# Designing an antibody Fv against FliT

The target is the flagellar protein FliT from Gilvimarinus: MTDDSTSGTADNSALARQFSLAIKASDELLQLASSERWQDFERQFRQRDALLQRIDAEVTGLLPLSEQDSVIISEKLKQLRELNDQILTVAERSKSAALGELAKDRSARKALAAYNKP

The starting Fv, with heavy and light chains each numbered sequentially: VH: EVQLVESGGGLVQPGKSLKLSCEASGFNFSSSGMHWVRQAPGRGLESVAYINKNGSRKKYADAVKGRFTVSRDNAKNLLFLQMNILKSEDTAMYYCARLAGGDNYWGQGTMVTVSS VL: DIQMTQSPSSLPASLGDRVTINCQASQDNFGYLNWYQQKPGKAPKLLIYYVSNLADGVPSRFSGSGSGRDSSFTISSLESEDIGSYYCQQSLSWPHTFGPGTKLEIK

This is the structural model for those sequences.
């Protein structure tokens, strides 16, 4: 009998690329907020949300993860959750109703950040 | 209607072999990863084996590694569990399951009893 | 393996009570946590998937929440058909691990 434990590498280049794009998009959102470029922030926020939805679907499709992949993917999910918390803090300070509406549309992100603080 | 129907359980002596089958219908079996989960009488649930949609990835619980083999026949919508060198601690109800978020389906199980 | 614990192990309650079952994982599961109901002699039935999503056909009196390693499952108003055992389960990494269960009984 052969135990087909996959080598557990995070060499799914599509998922790794999607994580990198989402992290980059998150950093750019924080820069746009600091520059008070709120129209660009709103557009980038929606684009990042689409990336997060694709990442969520991709991770779900890989379940159950090997122990090795679980460590790697968990570290990336933690990084995105930390960035998302910063972005939501900025969005809460926003005076724009459009930015408040974007914060309300975060249910799709709960699979990535299920430990959302109440 | 989704159906998963297990068969092949029974009473066997320690050290013997048994092969379980699960016939799937009502969903796209060949696109789904599948699980075997067991439950000893009066006990909790324990994952036994996993096989992905094309059979290229298989996972086993530590307690069954080297003794059990999961396999599938996608043309016939069949999932199998070959159980070798059975032990008394393998006594359980064995469930065939699809565990994919909200698409979560279980058979009613087939009982395996390992006793001298 | 990710270890799962549940409390309480046994829960006698009255009809109409609000009941809560807690689950703790040994590691962050990032929202890949499910809840099942099991009746005697039956297969488990999914109630909640991914912490808080209600499975199809499950009454709205059932809900789930959680963050970090901690999750909870709530029945807002207990009904007689809710008798059974309840299990949490993480589905992030192999092996999928189940909590030891909570037996819910109506007084």
């Amino acid at each position: 009998m052969t135990d087909d434990s996959t080598s557990g590498t995070a060499d799914n280049s599509a998922l790794a690329r999607q994580f990198s794009l989402a992290i980059k998009a998150s950093d750019e959102l924080l820069q746009l907020a600091s520059s008070e470029r709120w129209q660009d922030f709103e557009r980038q926020f929606r684009q990042r949300d689409a990336l997060l939805q694709r990442i969520d679907a991709e991770v779900t499709g890989l379940l159950p993860l090997s122990e090795q992949d679980s460590v790697i993917i968990s570290e990336k999910l933690k990084q995105l959750r930390e960035l998302n918390d910063q972005i939501l803090t900025v969005a809460e300070r926003s005076k724009s109703a459009a930015l408040g509406e974007l914060a309300k549309d975060r249910s799709a992100r709960k699979a990535l950040a299920a430990y959302n603080k109440p | 209607e989704v159906q998963l129907v297990e068969s092949g359980g029974g009473l066997v002596q320690p050290g013997k072999s048994l092969k379980l089958s699960c016939e799937a219908s009502g969903f796209n079996f060949s696109s789904s990863g599948m699980h075997w989960v067991r439950q000893a009488p009066g006990r909790g649930l324990e994952s036994v084996a996993y096989i992905n949609k094309n059979g290229s990835r298989k996972k086993y619980a530590d307690a069954v590694k080297g003794r059990f083999t999961v396999s599938r026949d996608n043309a016939k919508n069949l999932l199998f569990l070959q159980m070798n060198i059975l032990k008394s601690e393998d006594t359980a109800m064995y469930y065939c399951a699809r565990l994919a978020g909200g698409d979560n389906y279980w058979g009613q199980g087939t009982m395996v009893t390992v006793s001298s | 393996d990710i270890q799962m614990t549940q409390s309480p192990s046994s829960l006698p309650a009255s009809l109409g009570d609000r009941v809560t079952i807690n689950c703790q994982a040994s590691q962050d599961n990032f929202g890949y946590l499910n809840w099942y109901q099991q009746k005697p002699g039956k297969a488990p039935k999914l109630l909640i998937y991914y912490v808080s999503n209600l499975a199809d056909g499950v009454p709205s009196r059932f809900s789930g929440s959680g963050s970090g390693r901690d999750s909870s499952f709530t029945i807002s108003s207990l009904e007689s058909e809710d008798i059974g055992s309840y299990y949490c389960q993480q589905s992030l990494s192999w092996p999928h691990t189940f909590g030891p269960g909570t037996k819910l009984e109506i007084k």

All structures and outcomes here are computed, not measured, and changes in binding reflect how a model rates each predicted interface.

1. The first candidate combines heavy Y50L with light D28N/N29G/F30E. Heavy Y50 rests on target P64, light D28 forms a salt bridge with target R81, and light F30 lies against target S74, L77, K78 and R81. Light N29 has no steady contact. The candidate ranks far lower than the starting design, which remains the parent sequence. The model cannot place it reliably, so its contacts are unknown. Losing two aromatic rings and a charge pair at once is a plausible cause, though no single substitution can be blamed.

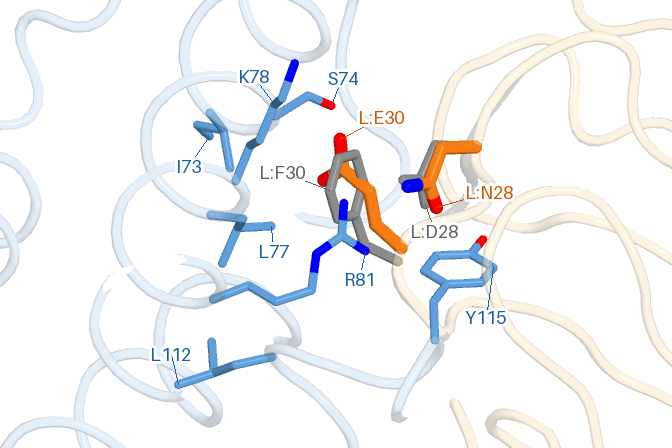
Light F30E and D28N, overlaid on the parent pose near target S74, L77, K78 and R81, with old side chains gray, new ones orange and target residues blue. These views use one predicted model apiece and draw its polar contacts as dashes; a bond that most other predictions lack is treated as absent in the text.

2. Next comes heavy R57E with light Y50N/L92N/S93W. Light Y50 touches target T60, while light L92 packs against target L65 and shares a backbone hydrogen bond with it. Heavy R57 only grazes target D4, and light S93 brushes target P64, L65 and S70. The predicted effect is strongly negative, and no dependable binding arrangement emerges. Asparagine keeps the backbone groups of light 92 but offers a polar amide to a hydrocarbon neighbor, which may explain part of the loss.

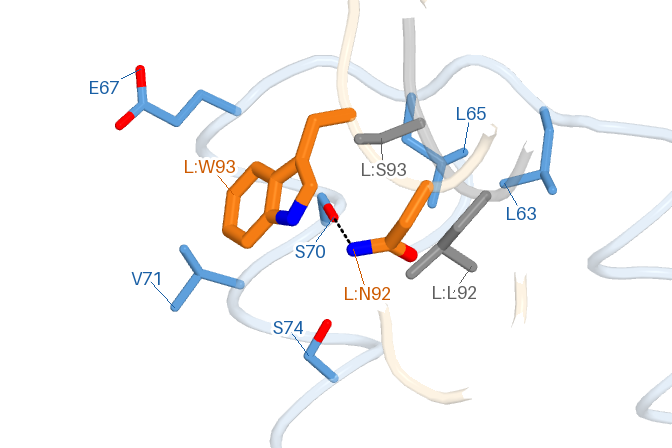
Light L92N and S93W beside target L63, L65, E67 and S70.

3. Light N29M/W94T changes one residue with no steady contact and another, W94, that covers target P64 and hydrogen bonds to target L65, backbone to backbone. The result is a large predicted loss, with the Fv's position left uncertain. Proline packs well against aromatic faces, and threonine cannot replace that broad surface. W94T is therefore the likelier culprit, although N29M could also disturb the shape of CDR-L1.

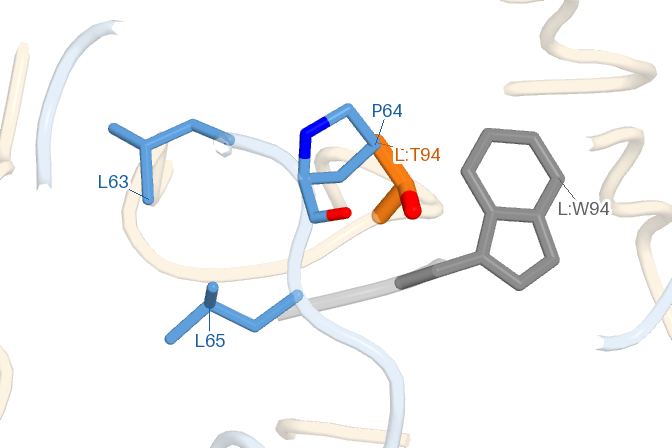
Light W94T, overlaid on the parent pose beside target L63, P64 and L65.

4. This candidate carries heavy Y50M/R57K and light Y32G/S93R. Heavy Y50 sits on target P64 and light Y32 on target V59 and L63, whereas heavy R57 and light S93 make only glancing contacts. The set is predicted to destabilize the complex greatly, and the model settles on no clear pose. Glycine removes the whole side chain from a hydrophobic contact and can loosen a loop. That, along with the missing ring at P64, could account for the result.

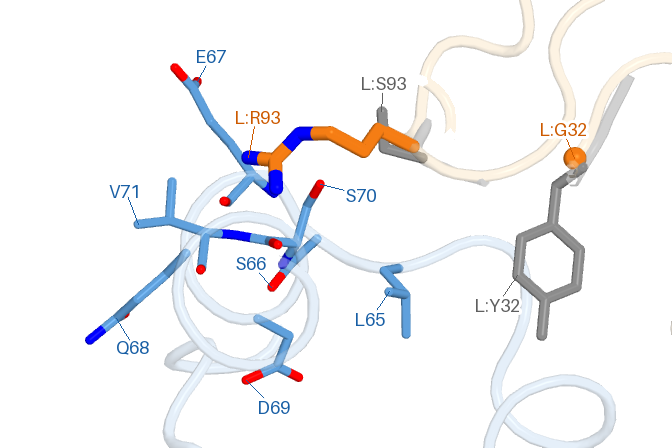
Light Y32G and S93R, overlaid on the parent pose near target L65, S66, E67 and S70.

5. Light F30L/Y32M/V51I/S93A replaces the rings that meet the target's S74–R81 helical face and its V59 and L63. Light V51 has no steady contact, and S93 has only faint ones. The candidate ranks much lower, again without a trustworthy pose. Leucine and methionine are both hydrophobic, so the result suggests that these sites also need the size and flat shape of a ring, although the other two substitutions may contribute.

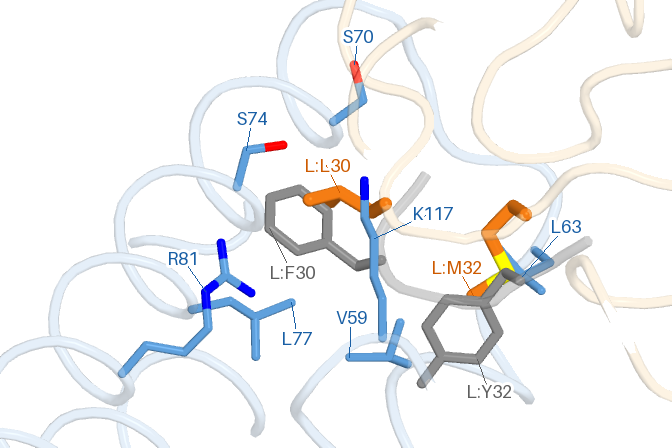
Light F30L and Y32M near target V59, L63, S74, L77 and R81.

6. In light D28M/S93V, the aspartate paired with target R81 and the serine skimming target P64, L65 and S70 both become nonpolar. The predicted effect is negative, though milder than in the preceding candidates, and the placement is uncertain. Methionine cannot balance the charge of arginine, so losing the salt bridge is a reasonable explanation. A cost from the branched valine cannot be excluded.

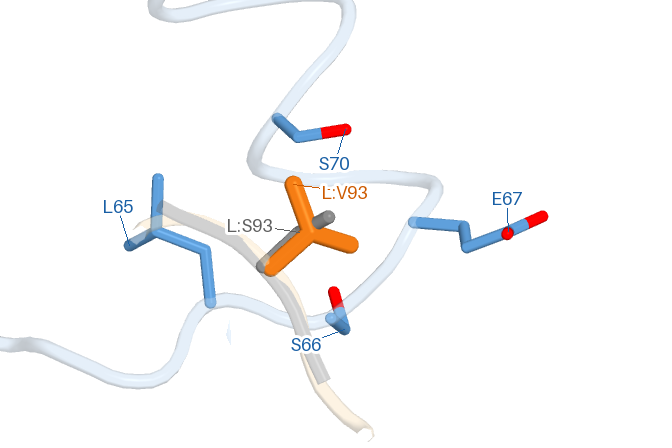
Light S93V beside target L65, S66, E67 and S70.

7. Light S91L/S93D alters two CDR-L3 serines at the margin of contact, S91 near target L63 and S93 near target P64, L65 and S70. A large predicted loss follows, with no reliable pose to inspect. Leucine may crowd a position that has room only for something small, and aspartate may be repelled by nearby target E67. Faint contact evidently does not guarantee that a position is free to change.

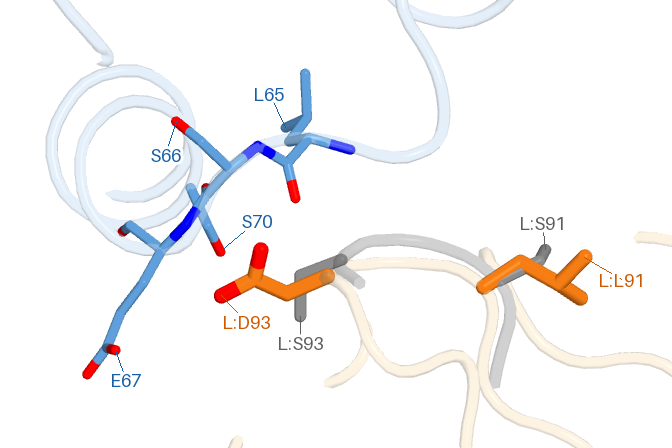
Light S93D and S91L, overlaid on the parent pose beside target L65, S66, E67 and S70.

8. Light L92F is a single substitution at the leucine that packs on target L65 and hydrogen bonds to its backbone. It is predicted to stabilize the complex, and this candidate becomes the parent sequence. F92 keeps both interactions and also reaches target S70, I73 and L77. The pose shifts, and light Y32 gains contact with target T60. The larger ring probably fills a mostly hydrophobic space between the target's loop and helix. Here the credit belongs to one substitution.

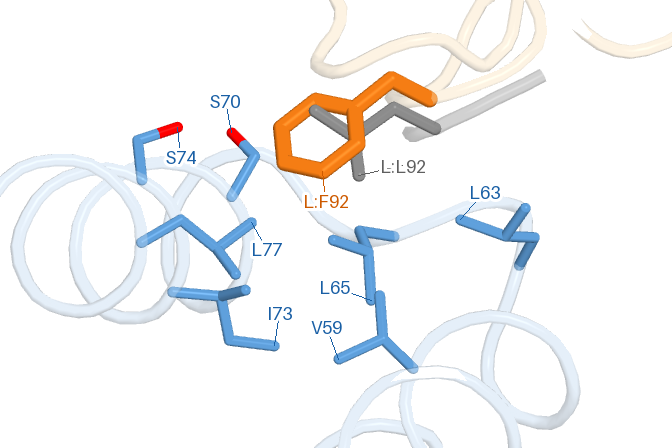
Light L92F among target L63, L65, S70, I73 and L77.

9. Heavy N52Y is tried with light F30W/F92M/S93A. In the parent sequence, light F30 lies on target S74, L77 and K78, and light F92 spans target L65, S70, I73 and L77. Heavy N52 just reaches target S5, and light S93 still makes only faint contacts. This candidate ranks far lower and is set aside. The Fv shifts, putting light W30 on target L15, A16, F19, I72 and K76, light M92 on target N12 and A16, and heavy Y52 on target D4. The backbone bond from light 92 to target L65 is gone, as is light Y32's contact with target T60. Giving up the F92 ring may have released the original site, so this says little about how W30 would fit there.

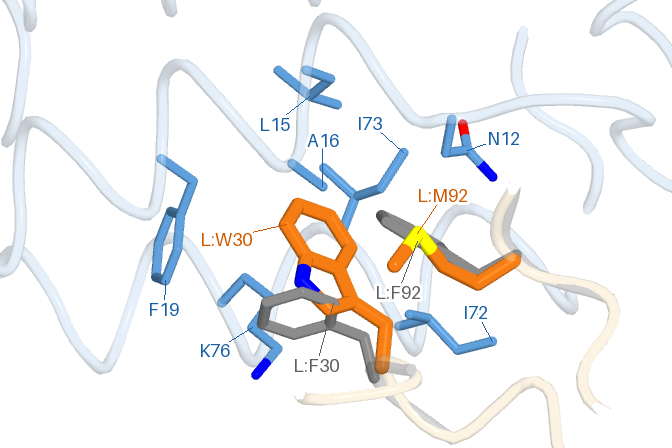
Light F92M and F30W, with the parent overlaid on the candidate's pose, near target N12, L15, A16, F19 and I72.

10. Heavy K58I/K59H changes adjacent CDR-H2 lysines. K58 has no steady contact, while K59 forms a salt bridge with target D4 and touches target P64. The outcome is a predicted gain, and both substitutions enter the parent sequence. Heavy H59 hydrogen bonds to the backbone of target P64 and packs on target S66, while I58 makes no steady contact. As the pose adjusts, heavy R57 gains a hydrogen bond to the backbone of target L62. Gripping this central loop may be worth more than a charge pair near the target's N terminus, but the two substitutions are not tested separately.

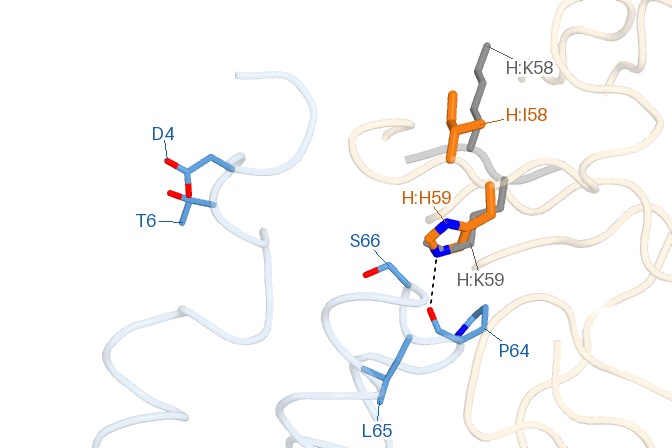
Heavy K59H and K58I near target D4, P64, L65 and S66.

11. Light N53K introduces a positive charge at a CDR-L2 position with no steady target contact. The candidate ranks lower, so N53 stays. K53 finds no steady partner either. Elsewhere, light Y50 loses target T60 and heavy R57 picks up target S7. The effect may be indirect, and the contacts do not clearly explain it.

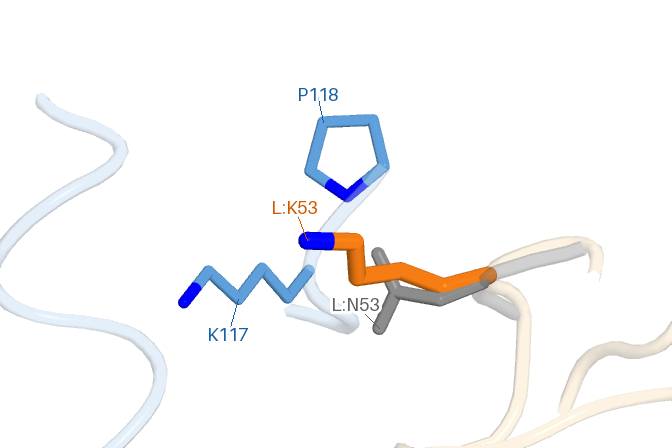
Light N53K, with the parent overlaid on the candidate's pose, and target K117 and P118.

12. Heavy H59K is paired with light S93K. The histidine bonds to the backbone of target P64 and touches target S66, while the serine brushes target P64, L65 and S70. The predicted effect is roughly neutral, and the parent sequence is kept. Light K93 forms a salt bridge with target E67 and packs on target S70, and heavy N52 gains contact with target D4. Heavy K59, however, lacks the backbone bond and only grazes S66. A gain on the light chain may be canceling a loss on the heavy chain.

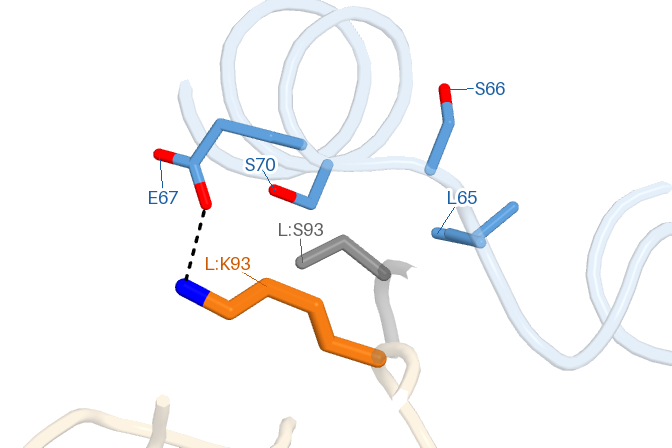
Light S93K beside target L65, S66, E67 and S70.

13. The next candidate joins heavy H35K/Y50F/R57Y to light D28N. Heavy H35 and Y50 both pack on target P64, heavy R57 hydrogen bonds to the backbone of target L62 and P64, and light D28 pairs with target R81. The predicted effect is strongly negative. The Fv adopts a different pose, with heavy F50 on target Q68 and V71 and heavy Y57 on target I72. Heavy K35 has no steady contact, and light N28 merely grazes target A114. Changing several residues around P64 while removing the salt bridge probably leaves too little to hold the original orientation.

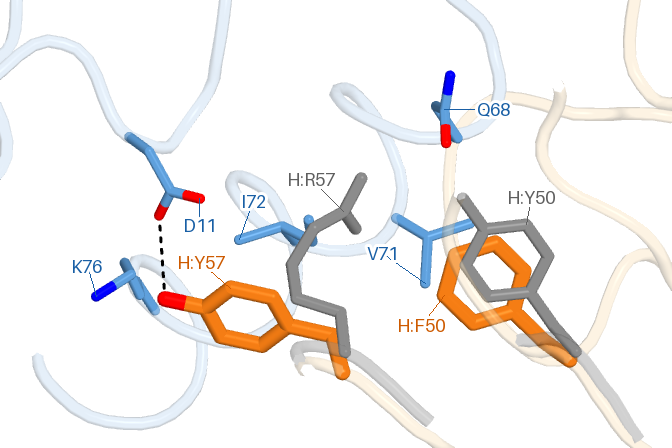
Heavy R57Y and Y50F, with the parent overlaid on the candidate's pose, near target Q68, V71 and I72.

14. Heavy S31D is combined with light F30W/S52N/S93K. Light F30 rests on target S74, L77 and K78, and light S93 skims target P64, L65 and S70. Heavy S31 and light S52 have no steady contacts. The candidate ranks higher, and all four substitutions are kept. Light W30 hydrogen bonds to target S74 and covers S74, L77, K78 and R81, while light F92 gives up target L77. Light K93 packs on target L65 and S70 and forms a salt bridge with target E67. Heavy D31 and light N52 make no steady contact. Tryptophan adds surface and a hydrogen bond donor, and lysine complements the glutamate, so these are the likely contributors, though neither is isolated. Unlike in candidate 9, W30 is accompanied by F92, and unlike in candidate 12, K93 is accompanied by heavy H59.

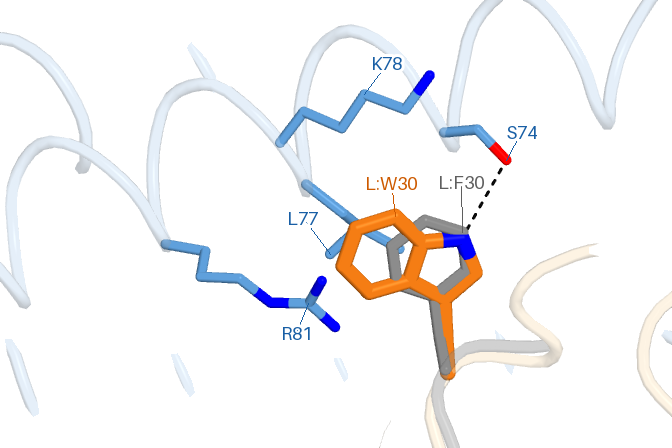
Light F30W against target S74, L77, K78 and R81.

Candidate 14 is the best design overall. It carries heavy S31D/K58I/K59H and light F30W/S52N/L92F/S93K, ranks far higher than the start, and has a confidently predicted interface.

Its sequence is: VH: EVQLVESGGGLVQPGKSLKLSCEASGFNFSDSGMHWVRQAPGRGLESVAYINKNGSRIHYADAVKGRFTVSRDNAKNLLFLQMNILKSEDTAMYYCARLAGGDNYWGQGTMVTVSS VL: DIQMTQSPSSLPASLGDRVTINCQASQDNWGYLNWYQQKPGKAPKLLIYYVNNLADGVPSRFSGSGSGRDSSFTISSLESEDIGSYYCQQSFKWPHTFGPGTKLEIK

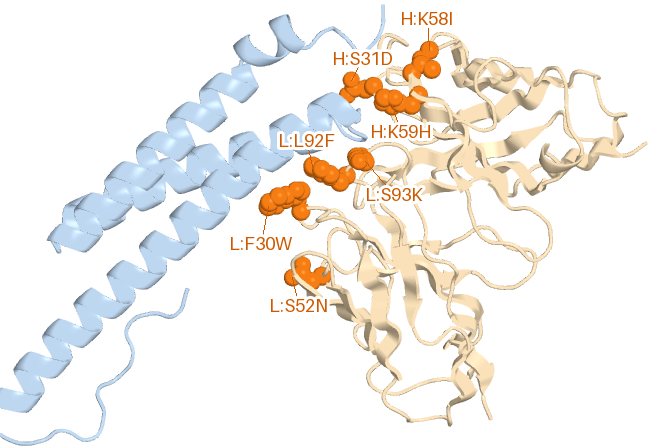
The final complex, with the target pale blue, the Fv pale orange and side chains that differ from the start shown as orange spheres.

The predictions favor a binder that encloses FliT's L63–S66 loop and extends onto the neighboring helices. Target P64 is best served by rings, here heavy H35, heavy Y50 and light W94. The exposed target backbone takes hydrogen bonds from heavy R57 and H59 and from the main chain of light 92 and 94. The best-supported single choice is phenylalanine at light 92, against target L65, S70 and I73.

On the helices, the predictions favor a large aromatic at light 30 along target S74–R81, and tyrosines at light 32 and 50 around target T60. Complementary charges complete the interface, with light D28 facing target R81 and light K93 facing target E67.

The changes to avoid are replacing the interface rings with smaller or flexible side chains, neutralizing light D28, and probably adding bulk at light 91 or an acid at light 93. Most of these warnings come from combined substitutions, so they are less certain position by position. Light N53K, tested alone, shows that even a residue with no steady target contact can lower predicted binding.